The target is a DUF3168 domain-containing protein, or possibly one domain of it. Its site is a patch of strands with exposed aromatic side chains, bordered by loops and a helix that carry several charges.

Target sequence: MLTLADVKDWLKGFQVGEHFYCGKIDSKPEKTIGVYQRKPSGQPRVALGGLENTSYEVKQISVLVHWNQYSSQTEEAAASLYEKIRSAGEEGLTIRDTRVFFIRMEVPEPVDVGTDEGGIYERVIWFDVIYERSE

Starting design, a 69-residue helical minibinder: DREREEMEALVRAFRRILRNPEDLSDGAWEFALDILREILKHPEYFDLLDAKDYEDAAFVAEEVQRRRQ

Backbone model:
């Protein structure tokens, strides 16, 4: 089963960001990348990867790009990470020991979500990982 | 067009999966079949498929059927 920690370690290899976490964190220094699983809103409505498909699975990922006080630098960092994720999905890949068939970007670009309380700009990237079910 | 770009990405994934059919797991075969089903719901995207893709489609359908028995 593909875990959030596996996805986090995979993202670390793209060399965008300096701090990486999954789950909750008390404070985020600049250039922090957070990895979360999205909750589906109701039943799945996308034809690919429904519950009836028991031979492969879909993990729904949200990536928080928590960058710095400069909107343009935050945009550039998030766009760089987005393109690296998208590009990796163009070829088959393995995340840790899990064979990944496809990466579906759920947004056309990183979504600007403003700043946190400290004035740090943040962007969110949503994508799905379609991967081989393991025993 | 965002939807067409998604269908193009699915066609590329389909062709990539079928590049080495002897190495495919049950999950790979079923995902390949689900790609075909999604594209074939939309006649406006049939131009994305070539003759090789249609030959592969028949093979995928047969192989998934065989593996489910």
């Amino acid at each position: 089963m593909l875990t959030l920690a596996d996805v986090k370690d995979w993202l670390k290899g793209f060399q965008v960001g300096e701090h990486f976490y999954c789950g909750k964190i008390d404070s985020k220094p600049e250039k922090t990348i957070g990895v979360y699983q999205r909750k589906p809103s109701g039943q799945p409505r996308v034809a690919l990867g429904g519950l009836e498909n028991t031979s492969y699975e879909v993990k729904q990922i949200s990536v928080l790009v928590h960058w710095n006080q400069y909107s343009s630098q935050t945009e550039e960092a998030a766009a760089s990470l987005y393109e690296k994720i998208r590009s990796a999905g163009e070829e088959g890949l393995t995340i840790r020991d899990t064979r990944v068939f496809f990466i579906r970007m759920e947004v056309p670009e990183p979504v600007d979500v403003g700043t946190d309380e400290g004035g740090i700009y943040e962007r969110v990237i949503w994508f799905d990982v379609i991967y081989e079910r393991s025993e | 067009d965002r939807e067409r770009e998604e269908m193009e990405a699915l066609v590329r994934a389909f062709r990539r999966i079928l590049r080495n059919p002897e190495d495919l797991s049950d999950g790979a075969w079923e995902f390949a079949l689900d790609i075909l089903r999604e594209i074939l719901k939309h006649p406006e995207y049939f131009d994305l498929l070539d003759a090789k893709d249609y030959e592969d489609a028949a093979f995928v359908a047969e192989e998934v059927q065989r593996r489910r028995q």

All the structures and binding outcomes we discuss are computed, not measured. At the outset, the binder's first helix lays Ala9, Leu10 and Ala13 on target Phe102, with Glu6, Arg12 and Arg16 making polar contacts around them. Its second helix brings Ala28, Phe31 and Asp34 to the region of target Phe101 and Tyr56. Each design is built on the running best and compared with it, and substitutions always refer to the binder.

## Design 1

We begin with Ala28Phe, which is predicted to bind far worse. Ala28 rests its methyl group on target Phe101, and with a ring in its place the binder finds no reliable pose. Two aromatic rings can pair well, but here there is probably no room for the second.

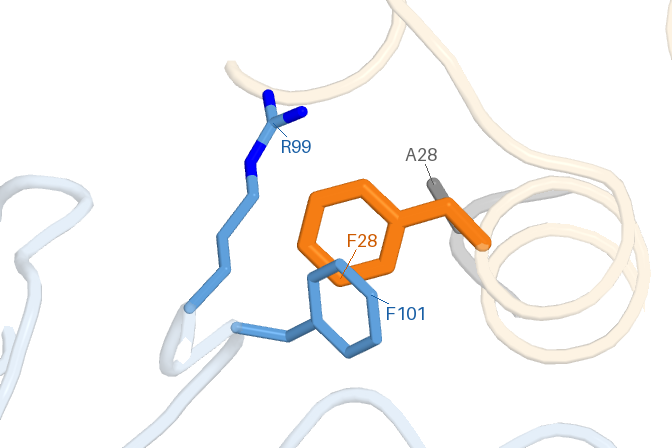
Ala28Phe laid onto the earlier pose near target Arg99 and Phe101, with the old side chain gray, the new one orange and target residues blue. Dashes in these pictures mark polar contacts in a single prediction; the text follows the consensus of the predictions, so the two can differ.

## Design 2

Glu6Asp, Ala13Ser and Gly27Glu together come out far behind in the prediction. Glu6 forms a salt bridge with target Arg104, Ala13 touches Phe102, and Gly27 grazes Ser55, Tyr56 and Phe101. Aspartate shortens the reach, serine adds polarity, and glutamate adds bulk and charge. With the new placement uncertain, we cannot tell which matters.

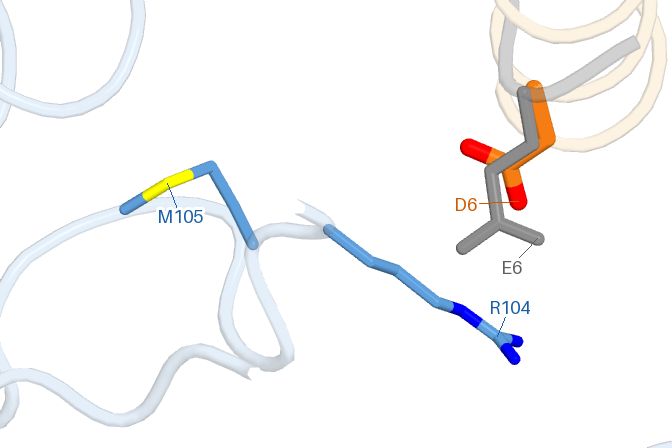
Glu6Asp laid onto the earlier pose, with target Arg104 and Met105.

## Design 3

Glu55Ala is predicted to be tolerated, with essentially no change. Neither side chain at this fourth-helix position keeps steady contact with the target. Elsewhere, binder Glu30 gains a hydrogen bond to the backbone of target Ser55, without apparent benefit. We keep the starting design.

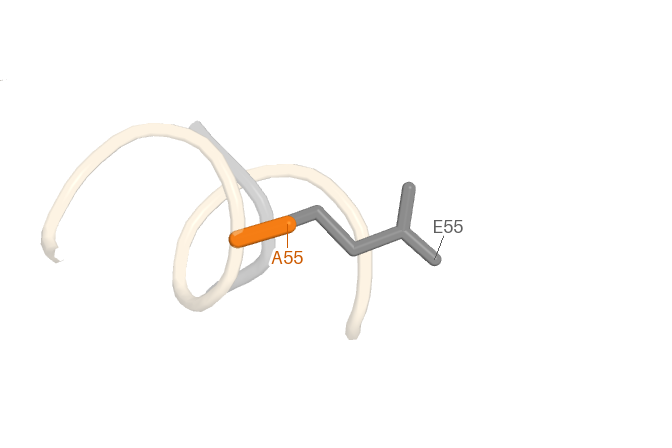
Glu55Ala, with no target residue close enough to be drawn.

## Design 4

The combination of Leu10Met, Arg16Glu and Lys41Met is predicted to bind far worse. Leu10 lies against target Phe102, while Lys41 only brushes Ala47. Arg16 hydrogen-bonds to the backbone of target Glu90 and Phe101. Glutamate cannot donate those bonds and brings negative charge toward Glu90 and Glu91, making it a plausible suspect, though the variant gives no dependable structure to check.

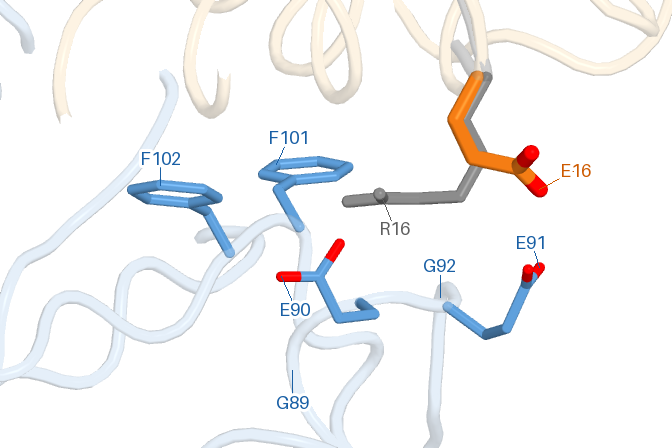
Arg16Glu laid onto the earlier pose, with target Glu90, Glu91, Phe101 and Phe102.

## Design 5

With Glu6Pro, Glu38Val and Lys41Tyr, the prediction is plainly worse and the pose uncertain. Glu38 and Lys41 have only glancing contact with target Ala47. Proline cannot keep Glu6's salt bridge to target Arg104 and may also distort the first helix, but its effect is not isolated.

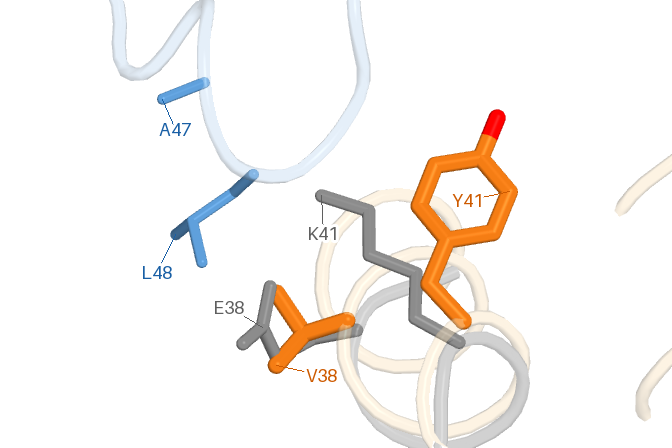
Glu38Val and Lys41Tyr beside target Ala47 and Leu48.

## Design 6

Next come Arg2Phe, Glu38Ser and Tyr54Trp, and this design is predicted to bind better. Where Arg2 hardly reaches the target, Phe2 settles against its Glu106, Val107 and Pro108. Ser38 merely skims target Leu48, and position 54 has no lasting contact before or after. Binder Glu30 picks up the Ser55 backbone bond we saw earlier, while Arg16 loses touch with target Gly92.

A ring against valine and proline buries nonpolar surface, so Phe2 is the likeliest contributor, although it is not tested alone. All three substitutions pass into the new running best.

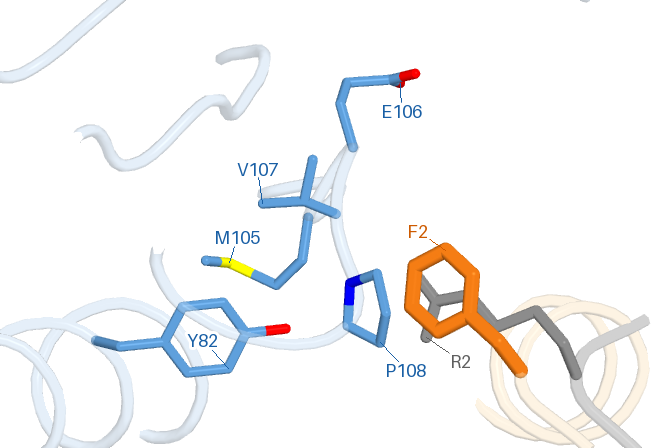
Arg2Phe with target Met105, Glu106, Val107 and Pro108.

## Design 7

Phe2Lys, Ser25His and Glu30Ala are predicted to be highly damaging, leaving no clear binding arrangement. Lysine removes the ring from target Val107 and Pro108. Histidine replaces the small hydroxyl that bonds to target Glu132, and alanine cannot make Glu30's side-chain contacts with target Thr54, Ser55 and Tyr56. Any of these could contribute.

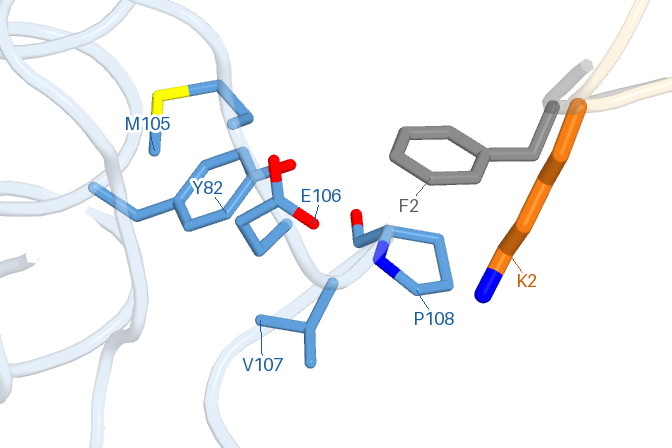
Phe2Lys laid onto the earlier pose, with target Glu106, Val107 and Pro108.

## Design 8

Now we take Phe2Tyr, Ala9Phe and Phe31Trp, which score far below the running best in the prediction. Phe2 lies by target Pro108, Ala9 sits on Phe102, and Phe31 nestles among Leu48, Tyr56, Phe101, Phe102 and Ile130. Each substitution enlarges a side chain already touching the target, so crowding could explain why no convincing complex emerges.

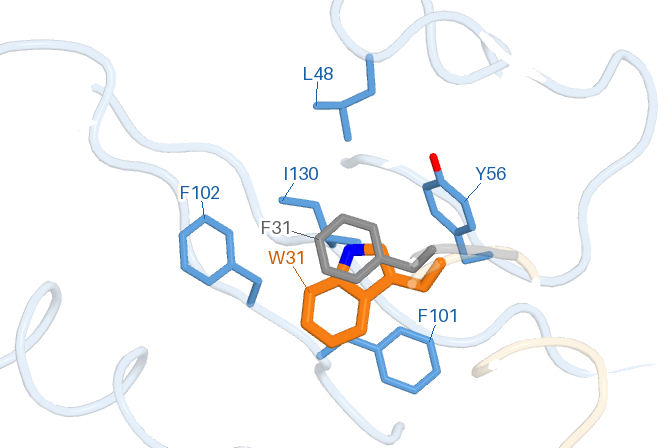
Phe31Trp laid onto the earlier pose, among target Leu48, Tyr56, Phe101, Phe102 and Ile130.

## Design 9

Phe31Met, on its own, is predicted to bind far worse. Methionine is hydrophobic too, yet the binder no longer docks reliably. We can infer that greasiness is not enough: the target's cluster of Tyr56, Phe101 and Phe102 seems to suit a flat, rigid ring better than a flexible chain.

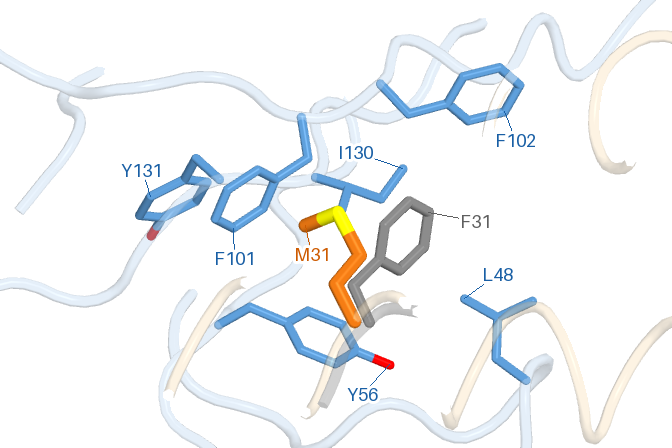
Phe31Met laid onto the earlier pose, among target Tyr56, Phe101, Phe102 and Ile130.

## Design 10

The design carrying Leu10His, Asp26Ser and Ala28Glu falls far behind in the prediction. Asp26 has only a faint contact with target Ser55, but Leu10 and Ala28 cover Phe102 and Phe101, respectively. Putting a polar ring and a larger, charged side chain on those nonpolar faces is probably costly, though the uncertain pose prevents a closer reading.

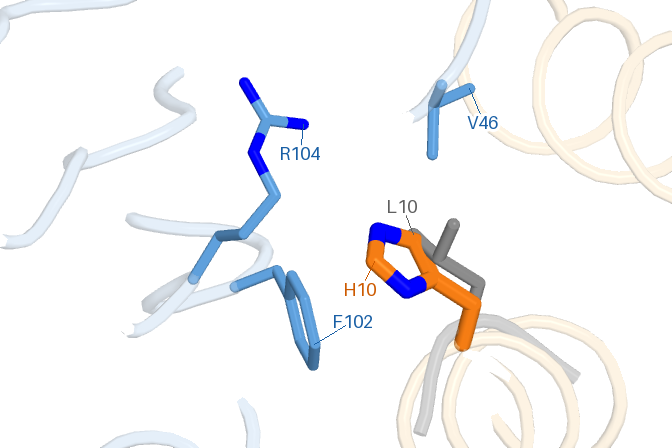
Leu10His near target Val46, Phe102 and Arg104.

## Design 11

Arg19Glu, Ala28Thr and Phe31Met together are predicted to be very damaging. Arg19 has no regular target partner, and threonine adds a branch where Ala28 meets target Phe101. Again no trustworthy pose appears. Since Phe31Met alone already causes a large predicted loss, we learn little about its companions.

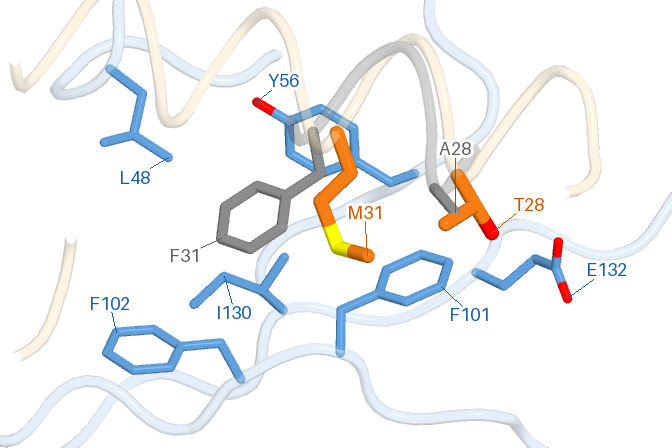
Phe31Met and Ala28Thr laid onto the earlier pose, with target Tyr56, Phe101, Phe102 and Ile130.

## Design 12

Ala9Ser, Arg37Met and Gln65Ala come out ahead in the prediction. Ser9 stays against target Phe102, as alanine does, remaining small while adding a hydroxyl near target Glu90. Positions 37 and 65 make no steady target contact in either form. The contacts do not explain the gain, and we carry all three substitutions forward as the running best.

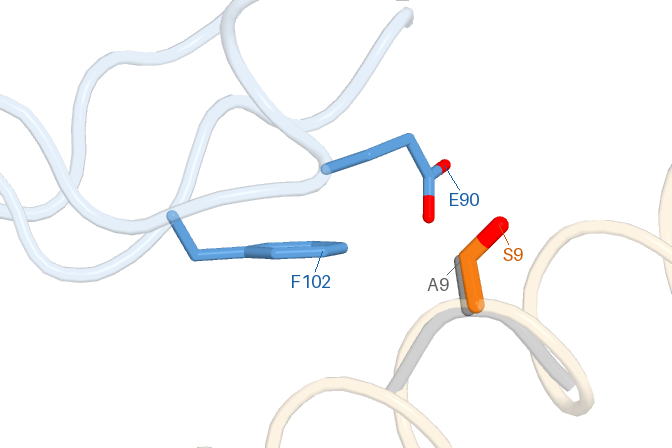
Ala9Ser beside target Glu90 and Phe102.

## Design 13

With Ser9Ala, Arg16His and Leu33Met, the binder is predicted to bind far worse, and its placement is unresolved. Alanine at 9 has already worked against target Phe102 in the models, and Leu33 has no stable target contact at this stage. Suspicion therefore falls on histidine, which probably lacks Arg16's reach to the backbone of target Glu90 and Phe101.

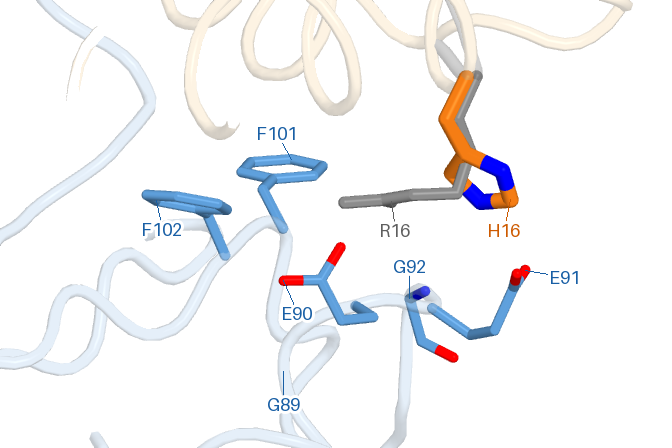
Arg16His laid onto the earlier pose, with target Glu90, Glu91, Phe101 and Phe102.

## Design 14

The single substitution Ala28Leu scores far below the running best in the prediction. Leucine still lies against target Phe101, so keeping a contact does not guarantee keeping the fit. As with phenylalanine here, the extra volume probably hinders the second helix from seating closely.

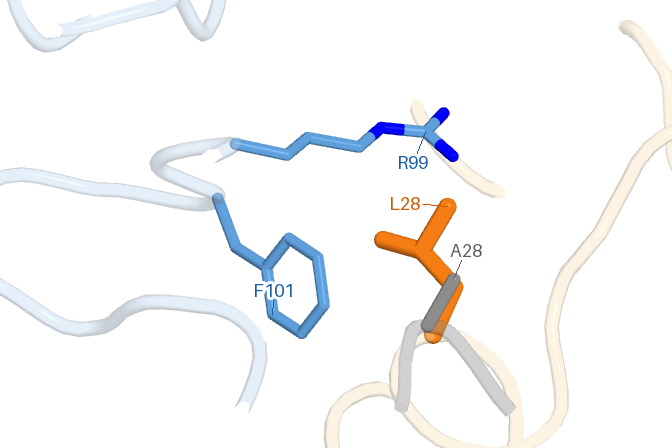
Ala28Leu beside target Arg99 and Phe101.

## Design 15

For Glu6Asp, Phe31Tyr and Asp34Glu, predicted binding is far worse, with no well-defined complex. In the running best, Glu6 pairs with target Arg45 and Arg104, Phe31 fills the aromatic cluster, and Asp34 hydrogen-bonds to target Tyr56. The acid swaps preserve charge but alter reach, while tyrosine brings a hydroxyl into largely nonpolar surroundings. Even conservative substitutions may upset a close fit.

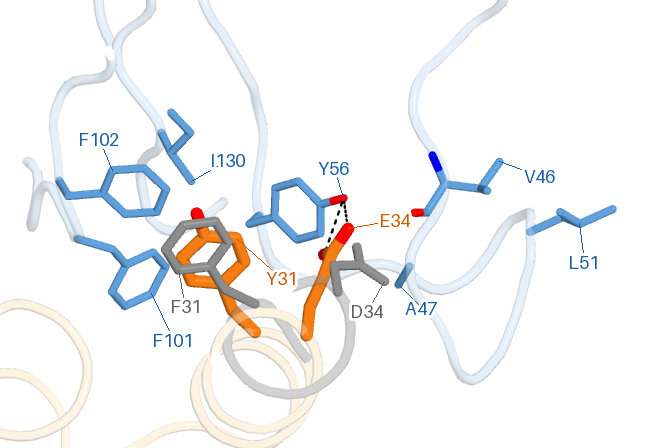
Phe31Tyr and Asp34Glu with target Tyr56, Phe101, Phe102 and Ile130.

## Design 16

Phe2Gln, Arg16Phe and Phe31Tyr also finish far behind in the prediction. Glutamine takes the ring away from target Val107 and Pro108, phenylalanine cannot donate Arg16's hydrogen bonds, and tyrosine again alters the contact with the aromatic cluster. The modelled pose is too uncertain for us to apportion the loss.

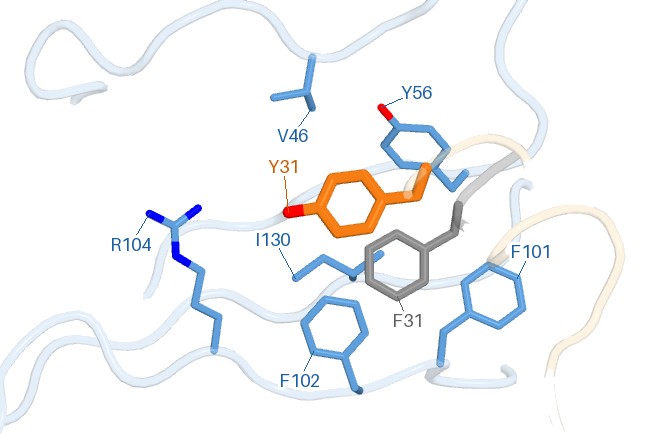
Phe31Tyr among target Tyr56, Phe101, Phe102 and Ile130.

## Design 17

We return to Phe31Met alone, now on the updated running best, and it is again predicted to bind far worse. Without the ring against target Tyr56, Phe101, Phe102 and Ile130, no settled pose is found. Seeing this in two backgrounds strengthens the case that the ring's shape matters.

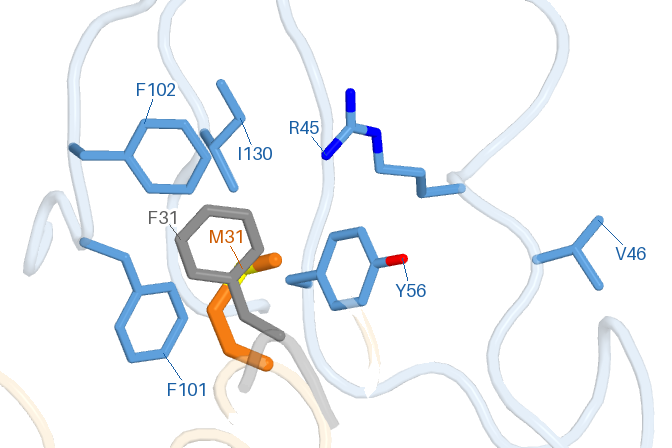
Phe31Met with target Val46, Tyr56, Phe101, Phe102 and Ile130.

## Design 18

Glu6Gln is predicted to be advantageous and becomes the running best. Glu6 forms salt bridges with target Arg45 and Arg104, but also sits near the like charge of Glu106. Gln6 gives up those bridges and hydrogen-bonds to the backbone of target Met105, while binder Leu10 loses contact with target Val46.

Glutamine keeps glutamate's length, removes the repulsion and can donate a hydrogen bond. Those benefits apparently outweigh the lost salt bridges. Aspartate and proline, tried only in combinations, offer neither that length nor that donor.

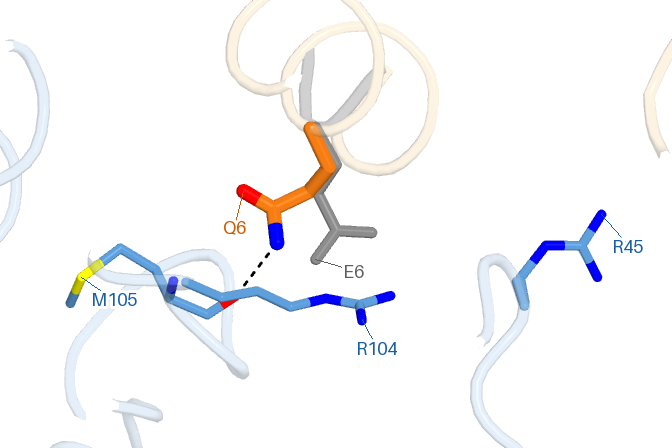
Glu6Gln with target Arg45, Arg104 and Met105.

## The resulting binder

Design 18 is the best overall, with a confidently modelled interface and far better predicted binding than the start. It carries Arg2Phe, Glu6Gln, Ala9Ser, Arg37Met, Glu38Ser, Tyr54Trp and Gln65Ala. In this model, Ser9 also hydrogen-bonds to target Glu90.

Final sequence: DFEREQMESLVRAFRRILRNPEDLSDGAWEFALDILMSILKHPEYFDLLDAKDWEDAAFVAEEVARRRQ

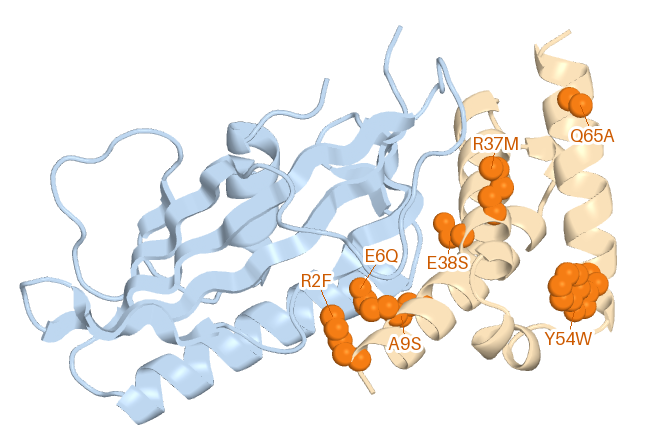
The whole final complex, with the target pale blue, the binder pale orange and side chains that differ from the start as orange spheres.

So what does this target want? The predictions most clearly favor phenylalanine at binder position 31, among target Tyr56, Phe101, Phe102 and Ile130, and a small alanine at 28, against Phe101. They also favor neutral glutamine over glutamate at 6, reaching the target's Met105 backbone. Substitutions made singly support each of these choices.

Other preferences rest on combined substitutions and modelled contacts, so they are less certain. The favored designs have a phenylalanine at 2 against target Val107 and Pro108, and small residues at 9 and 13 with leucine at 10 over Phe102. Arg16 supplies a long hydrogen-bond donor for the target backbone. Around the rim, binder Arg12 pairs with target Glu90, Ser25 with Glu132, Glu30 with the Ser55 backbone, and Asp34 with Tyr56.

The predictions argue against added bulk at 28 and methionine at 31. More tentatively, they disfavor larger rings at 31, polar or charged groups at 2 and 10, and replacing Arg16. They favor keeping a close fit on the aromatic center, with hydrogen bonds of the right reach around it.